The target is a PqqD family protein from Armatimonadota.

Target sequence: MRTKSGFVLREVGEGTVLVPTGERVVDMNGMVILNDTAKFIWERLDGSRSAQSIAAELEETFEVTTDQASEDVTDFLAELERLGMLETEDAAD

Starting nanobody (VHH) sequence: EVQLVESGGGLVQTGDSLRLSCAASGSVPKGSIYAWFRQAPGKQRELVARVIGDLLRLYADFAKVRFTISRDTAKQTVYLQMSSLRPEDTAVYYCAVENGGREYWGQGTQVTVSS

Co-folded model of the target and the binder:
């Protein structure tokens, strides 16, 4: 699973902002702020990890339950899909 | 069934701050999405901000610097902290909760910003 290009993370006070760049500036209506958990997940959506693998890393890193880690990854991916920020997974090699 | 009650609206002056609250009654599943919308006279209702769990907050362009959405899970309450208020922020502000494709709306609270 992989995020679309054209977004960068920028640290601000109490969180991390997804900032659109280039052509994405036209597509994005508003500002998206991620907490530390969401930032961790975002950084691992590079096409080399499954959702399950990311959840396992999250569980270990943030000392949360397996169920919480899985739910956080699932919820975050669902929202990224809703916002159109994920690459079409089935079309990618 | 979910019922939503907004509070905290009122008449304020340009530059003031105001905090809106929205308390949900009934059982709200933890995956629910909380949002604030507003509707100015003669305009369409527009998104102000939404929060998905503790993971992600989204703000409309006009709100991204001046408004903050937050939630208190234990009280099933969502807040909208508004700062540097301007006359164009005058509107009825609505709280909404979405879960499983169902939407629940509050009655709205009036915010009026005078110059």
């Amino acid at each position: 699973m992989r995020t679309k290009s054209g977004f960068v993370l920028r640290e601000v006070g109490e969180g991390t902002v997804l900032v659109p760049t280039g052509e994405r500036v036209v597509d994005m209506n508003g500002m998206v702020i991620l907490n530390d958990t969401a930032k961790f997940i975002w950084e691992r959506l590079d096409g080399s990890r499954s959702a399950q693998s990311i959840a396992a890393e999250l569980e270990e890193t943030f000392e949360v339950t397996t169920d919480q880690a899985s739910e956080d990854v699932t919820d975050f991916l669902a929202e990224l899909e809703r916002l159109g920020m994920l690459e079409t997974e089935d079309a990618a090699d | 069934e979910v019922q939503l009650v907004e509070s905290g609206g009122g008449l304020v002056q340009t530059g003031d701050s105001l905090r809106l609250s929205c308390a949900a009654s009934g059982s709200v599943p933890k995956g629910s999405i909380y949002a604030w919308f507003r509707q100015a006279p003669g305009k369409q209702r527009e998104l102000v901000a939404r929060v998905i769990g503790d993971l992600l907050r989204l703000y409309a362009d006009f709100a991204k610097v001046r408004f903050t959405i937050s939630r208190d899970t234990a009280k099933q309450t969502v807040y909208l902290q508004m700062s540097s208020l301007r006359p164009e922020d005058t509107a009825v502000y609505y709280c909404a909760v979405e879960n499983g494709g169902r939407e629940y709306w509050g009655q709205g609270t009036q915010v009026t910003v005078s110059s």

All structures and binding outcomes here are a computational model's predictions, not measurements.

## Mutant 1

The starting binder, the first baseline, receives Arg50→Asp, Ile52→Tyr and Leu55→Thr in CDR2. Arg50 lies near target Arg82, Ile52 touches target Glu79, and Leu55 nestles among target Thr37, Ala38, Asp72, Asp75 and Phe76. Predicted binding is weaker, and the baseline stands. No reliable pose emerges, but small, polar threonine may fill leucine's pocket poorly.

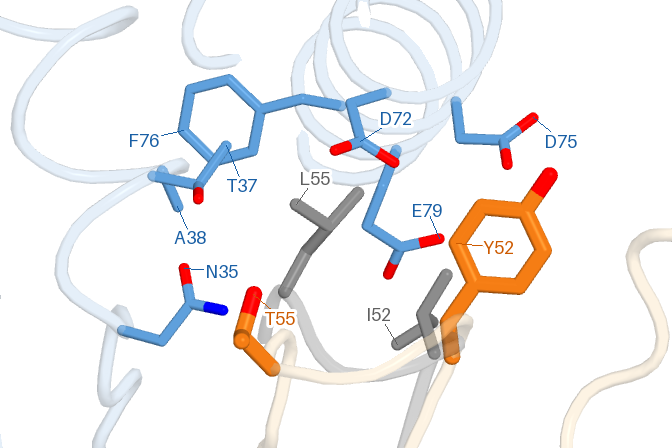
Leu55→Thr and Ile52→Tyr overlaid on the baseline pose, with old side chains gray, new ones orange, and target residues including Phe76 and Glu79 blue. These views use one predicted model apiece and draw its polar contacts as dashes; the text counts only contacts that most of the models share.

## Mutant 2

Arg50→Phe and Ile52→Thr accompany Tyr59→Lys. Tyr59, also in CDR2, rests against target Ile33 and pairs its backbone with target Met31. The mutant comes out behind in the prediction. Its placement is uncertain, though losing the aromatic cover over target Ile33 could contribute.

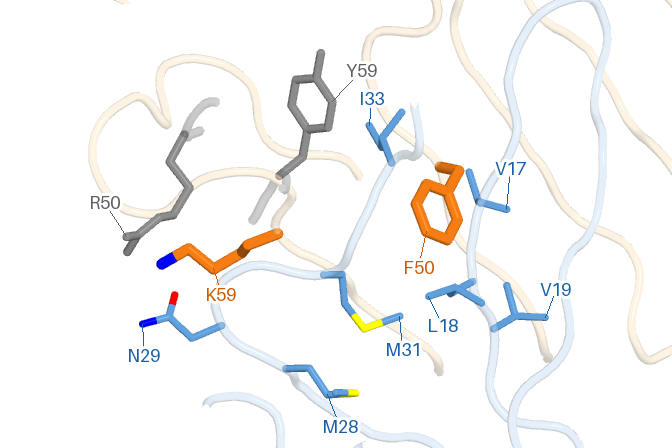
Tyr59→Lys and Arg50→Phe, with target residues including Met31 and Ile33.

## Mutant 3

Ile52→Asn, Asp54→Asn and Leu55→Trp alter the contact with target Glu79, a residue with a backbone hydrogen bond to target Asn35, and the pocket leucine, respectively. The calculation disfavors the set and gives no dependable pose. Tryptophan may be too bulky for the pocket.

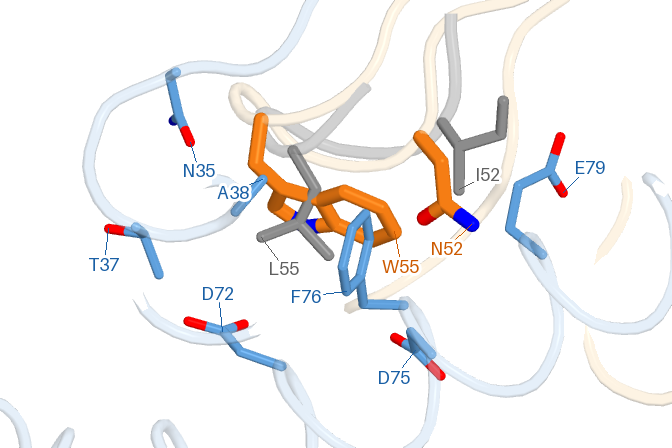
Leu55→Trp and Ile52→Asn, with target residues including Ala38, Phe76 and Glu79.

## Mutant 4

Leu56→Arg, Arg57→Leu and Leu58→Tyr are consecutive CDR2 substitutions. Leu56 contacts target Val32, Leu34, Phe76 and Glu79; Arg57 pairs its backbone with target Ile33; Leu58 touches target Val32 and Leu83. The predicted effect is negative. The new contacts are unresolved, but a charge in Leu56's largely hydrophobic surroundings is plausibly costly.

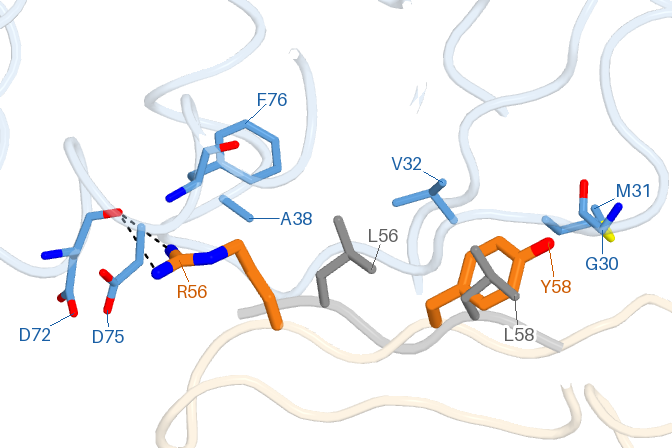
Leu56→Arg and Leu58→Tyr, with target residues including Val32 and Phe76.

## Mutant 5

Arg50→Lys keeps a positive charge near target Arg82, while Tyr59→Lys removes the ring lying on target Ile33. By the model, this mutant is less likely to bind, and it has no settled pose. Tyr59→Lys, shared with mutant 2, is a suspect, although both mutants also replace Arg50.

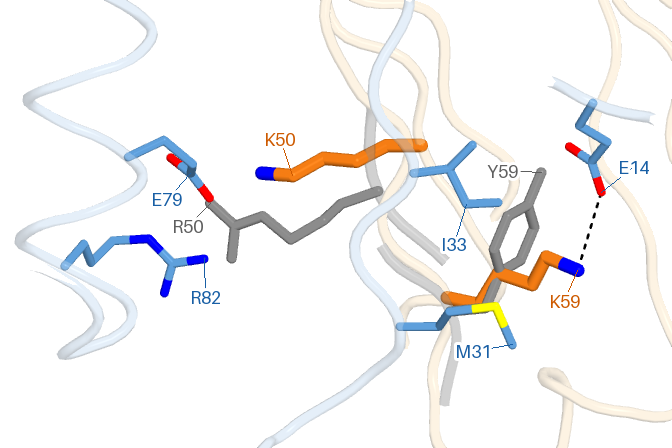
Tyr59→Lys and Arg50→Lys, with target residues including Ile33, Glu79 and Arg82.

## Mutant 6

Ile52→Asn and Asp54→Asn return, beside target Glu79 and Asn35, with Leu55 intact. Predicted binding is essentially unchanged, so the baseline stays. Asn52 hydrogen-bonds to target Glu79, Asn54 keeps the backbone bond, and binder Arg50 gains a salt bridge to target Glu79. This tolerance points to Leu55→Trp as the liability in mutant 3.

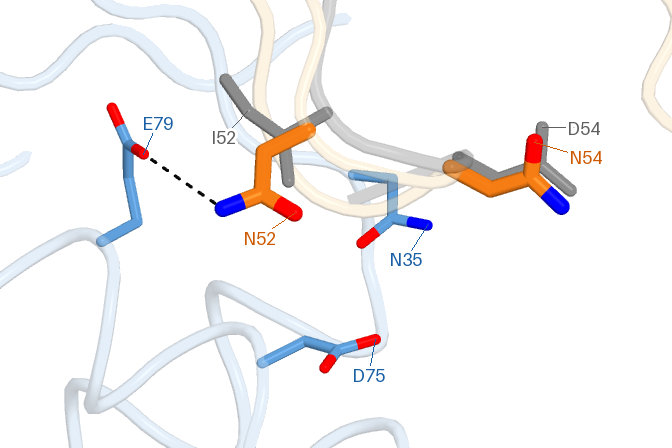
Ile52→Asn and Asp54→Asn, with target Asn35, Asp75 and Glu79.

## Mutant 7

Leu56→Val, Arg57→Trp and Tyr59→Leu change the stretch that runs along the target strand from Met31 to Leu34. The prediction puts this mutant behind, without a trustworthy pose. Backbone pairing needs no particular side chain, so reduced packing at binder positions 56 and 59 is a reasonable guess.

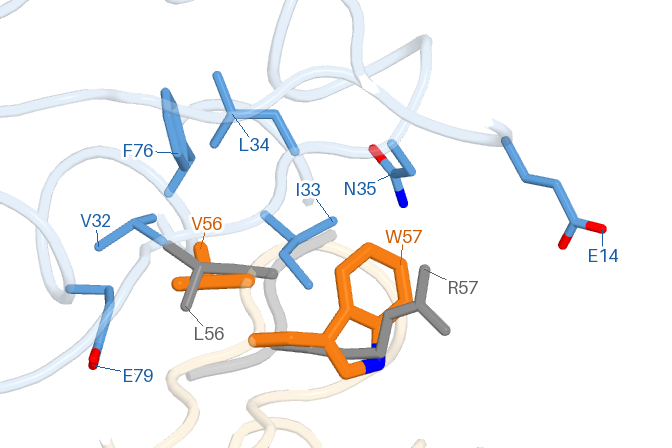
Leu56→Val and Arg57→Trp, with target residues including Val32, Ile33 and Leu34.

## Mutant 8

Leu55→Phe enlarges the residue beside target Ala38 and Phe76, and Glu98→Asp shortens a CDR3 residue that grazes target Arg82. Binding is predicted to weaken. No clear pose results, but Leu55's much closer involvement suggests that the rigid ring fits badly.

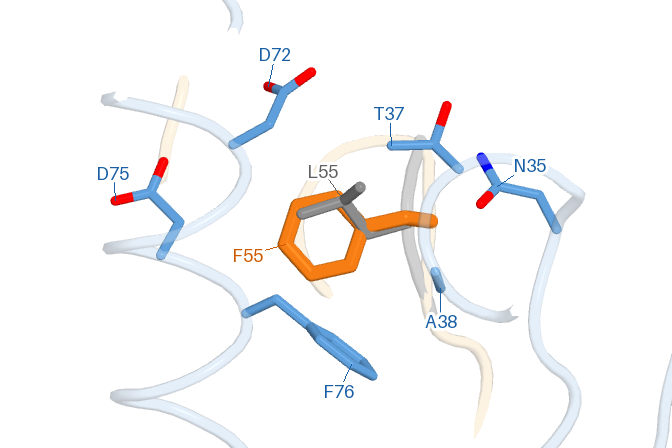
Leu55→Phe, with target residues including Thr37, Ala38 and Phe76.

## Mutant 9

Lys30→Asp, alone, reverses the charge of a CDR1 residue that forms a salt bridge with target Glu71. The substitution is disfavored by the calculation. Although the pose is undetermined, it probably leaves that acidic part of the target helix without a positive partner.

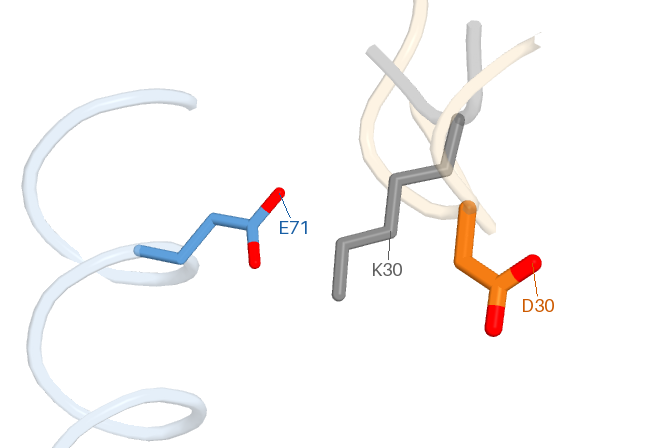
Lys30→Asp, with target Glu71.

## Mutant 10

Arg50→Ser removes the charge near target Arg82, and Leu56→Ile reshapes the side chain against target Val32, Leu34 and Phe76. The pair has a negative predicted effect and no reliable pose. Any relief of charge repulsion seems insufficient, and isoleucine's branching near the backbone may suit the hydrophobic patch less well.

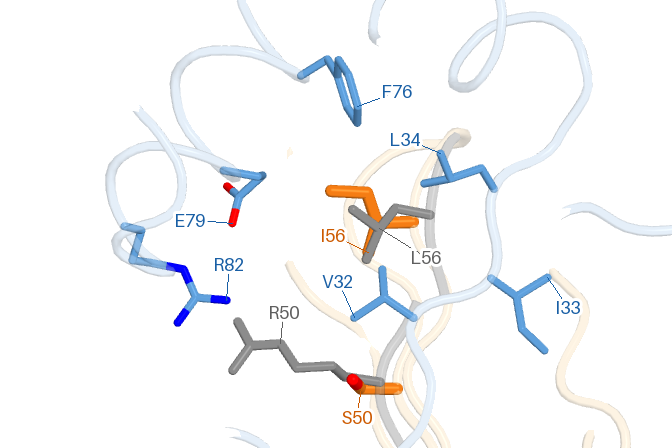
Leu56→Ile and Arg50→Ser, with target residues including Leu34, Phe76 and Arg82.

## Mutant 11

Arg50→Gly deletes the side chain near target Arg82, while Asp54→Glu lengthens the one beside target Asn35. The model rates binding less likely and cannot place the binder with confidence. Glycine may loosen the binder's strand, and it cannot reach target Glu79 as arginine does in mutant 6.

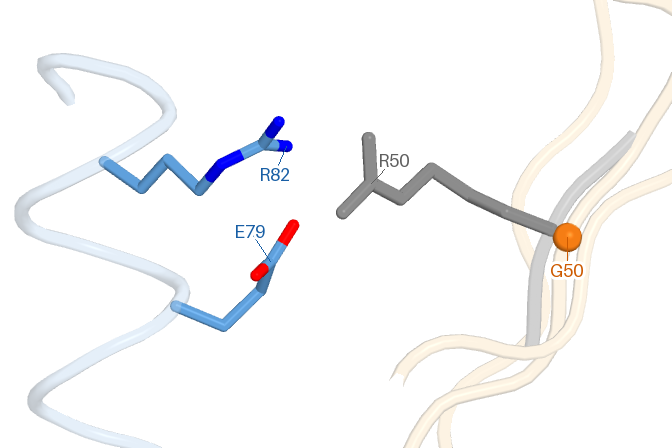
Arg50→Gly overlaid on the baseline pose, with target Glu79 and Arg82.

## Mutant 12

Leu55→Tyr and Arg57→Tyr replace residues whose backbones pair with target Asn35 and Ile33. Predicted binding is weaker, with the contacts left uncertain. Tyrosine, like tryptophan and phenylalanine, may crowd the pocket around binder position 55.

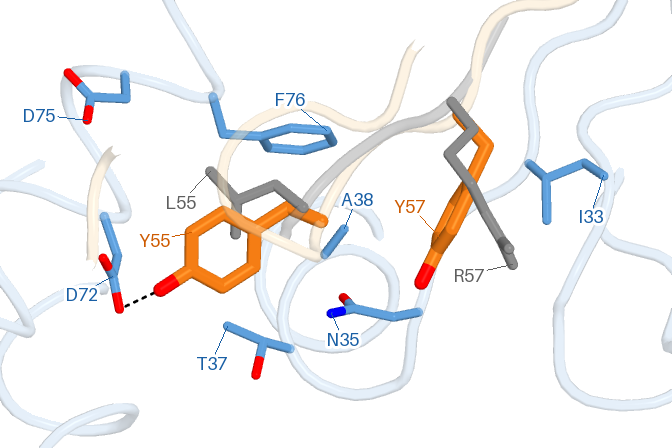
Leu55→Tyr and Arg57→Tyr, with target residues including Ile33, Asn35 and Phe76.

## Mutant 13

Gly53→Asn adds a side chain at a CDR2 position with no persistent target contact. The mutant comes out ahead in the prediction and becomes the baseline. Asn53 hydrogen-bonds to target Asp75, and binder Arg50 gains a salt bridge to target Glu79. The amide probably helps by offering the acidic helix a hydrogen-bond donor.

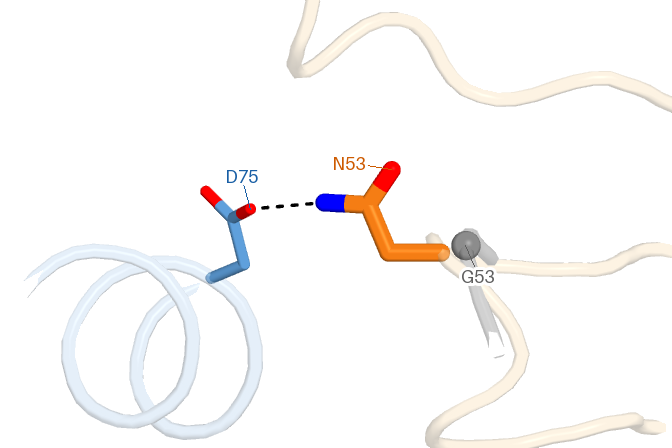
Gly53→Asn, with target Asp75.

## Mutant 14

Gly31→Phe changes a CDR1 residue that brushes target Asp75, while Asp54→Gly and Leu55→Phe alter the partners of target Asn35. The calculation strongly disfavors the combination, which is dropped. No dependable pose is available, but an oversized ring in the pocket and a more flexible loop could both contribute.

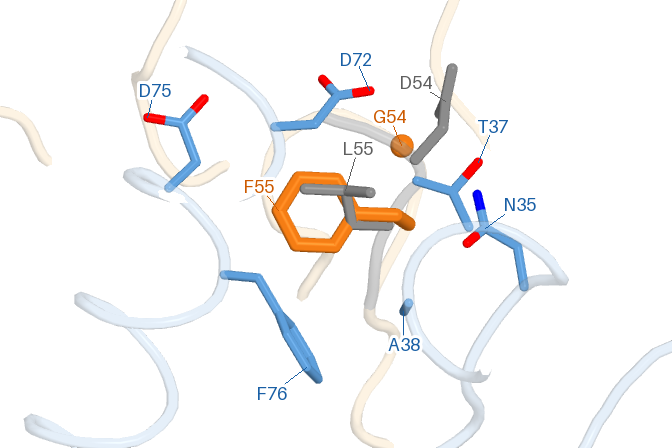
Leu55→Phe and Asp54→Gly, with target residues including Asn35, Asp75 and Phe76.

## Mutant 15

Ile33→Val in the binder's CDR1 and Ile52→Val in CDR2 each remove one carbon. Binder Ile33 only skims target Glu79, whereas Ile52 lies against it. Predicted binding is much stronger, and both substitutions enter the baseline. Val52 retains its contact, while Val33 makes no lasting one. The contacts do not explain so large a gain, and neither valine can be credited alone.

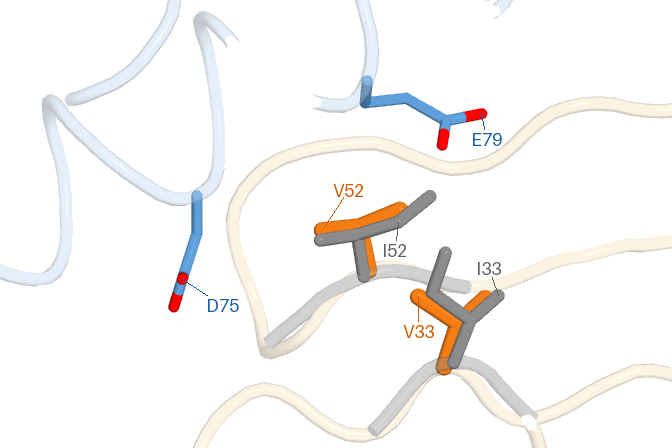
Ile52→Val and Ile33→Val, with target Asp75 and Glu79.

## Mutant 16

Leu55→Val, Leu56→Lys and Arg57→Lys replace both leucines touching target Phe76 and the residue paired with target Ile33. The predicted effect is strongly negative, leaving the baseline in place. The pose is unresolved; valine may underfill the pocket while Lys56 brings charge onto a mostly nonpolar surface.

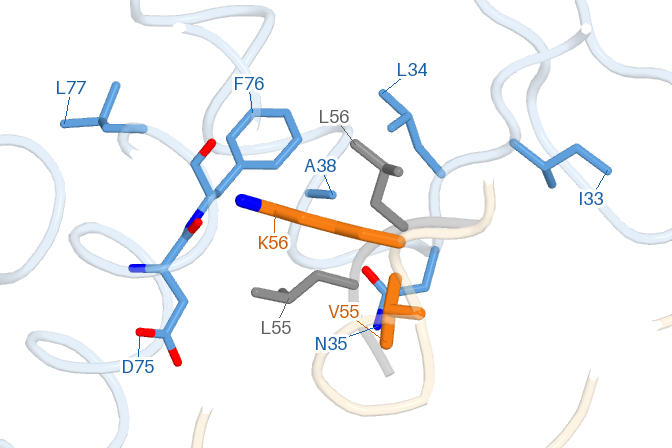
Leu55→Val and Leu56→Lys overlaid on the baseline pose, with target residues including Leu34, Ala38 and Phe76.

## Mutant 17

Lys30→Asp and Ser32→Arg in CDR1 accompany Glu103→Arg in CDR3. Of the old residues, only Lys30 steadily engages the target, through its salt bridge to Glu71. The calculation favors this mutant, and all three substitutions are carried forward.

Arg32 forms salt bridges with target Glu71 and Asp75. Asp30 and Arg103 make no stable contact, and binder Leu58 loses its hold on target Val32 and Leu83. Since Lys30→Asp alone is disfavored in mutant 9, Arg32 plausibly takes over and extends the lysine's role, although its effect is not isolated.

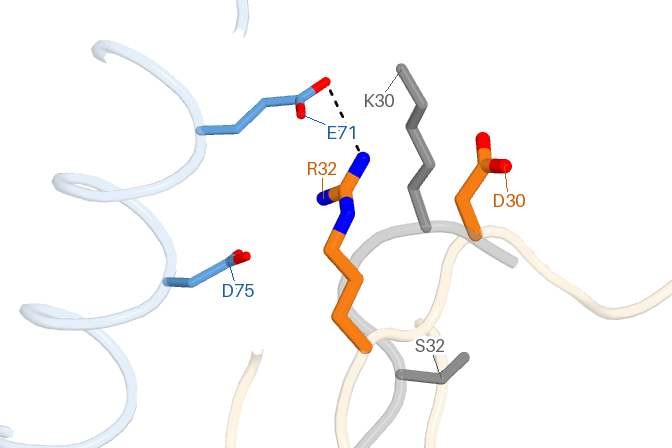
Ser32→Arg and Lys30→Asp, with target Glu71 and Asp75.

## Mutant 18

Gly31→Pro and Tyr34→Phe in CDR1 join Gly100→Glu in CDR3, all at positions without sustained target contact in the baseline. The mutant comes out about level in the prediction and is not adopted. The new residues also stay off the target, which probably explains the neutral result.

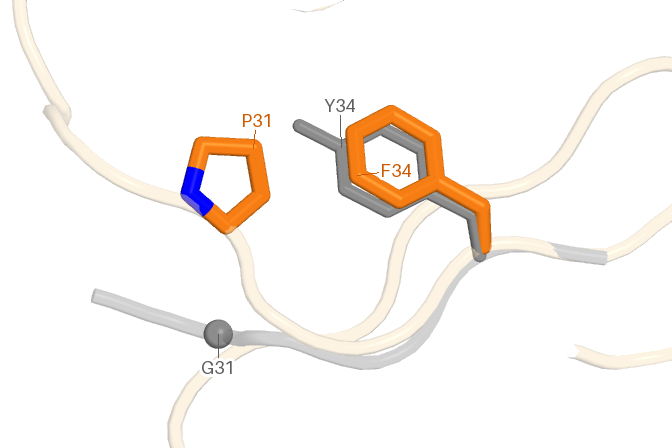
Gly31→Pro and Tyr34→Phe, with no target residue near enough to draw.

## Final design and target preferences

Mutant 17 is the best design overall, with far stronger predicted binding than the start and a confidently modelled interface. It carries Lys30→Asp, Ser32→Arg, Ile33→Val, Ile52→Val, Gly53→Asn and Glu103→Arg.

Final sequence: EVQLVESGGGLVQTGDSLRLSCAASGSVPDGRVYAWFRQAPGKQRELVARVVNDLLRLYADFAKVRFTISRDTAKQTVYLQMSSLRPEDTAVYYCAVENGGRRYWGQGTQVTVSS

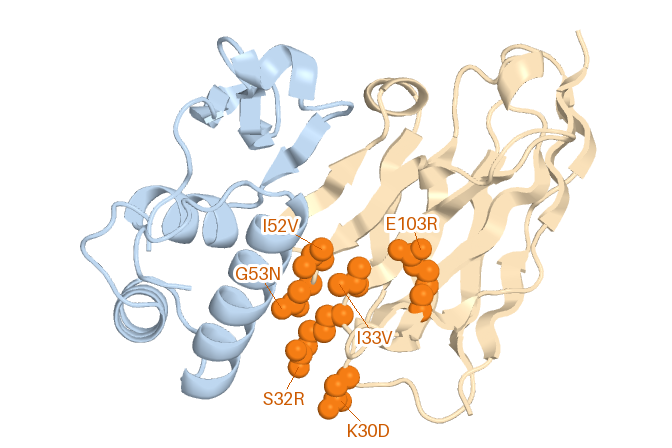
The final complex, with the target pale blue, the binder pale orange and side chains that differ from the start as orange spheres.

The predictions favor a binder whose CDR2 backbone, at positions 55, 57 and 59, pairs with target Asn35, Ile33 and Met31. Leucines at 55 and 56 supply the hydrophobic core around target Phe76, and Tyr59 covers target Ile33. Framework Asp61 and Lys64 add contacts with target Gly30 and Met31 but are untested.

Along the target's acidic helix, the calculation favors positive charges and hydrogen-bond donors: binder Arg32 for target Glu71 and Asp75, Asn53 for target Asp72 and Asp75, and Arg50 for target Glu79. Valines at binder positions 33 and 52 are favored as a pair.

The predictions argue against aromatic or smaller residues at binder position 55, charged or β-branched residues at 56, and replacing Tyr59 or Arg50, despite the latter's proximity to target Arg82. These cautions all rest on combined substitutions. Lys30→Asp is disfavored on its own, suggesting that target Glu71 should keep a positive partner.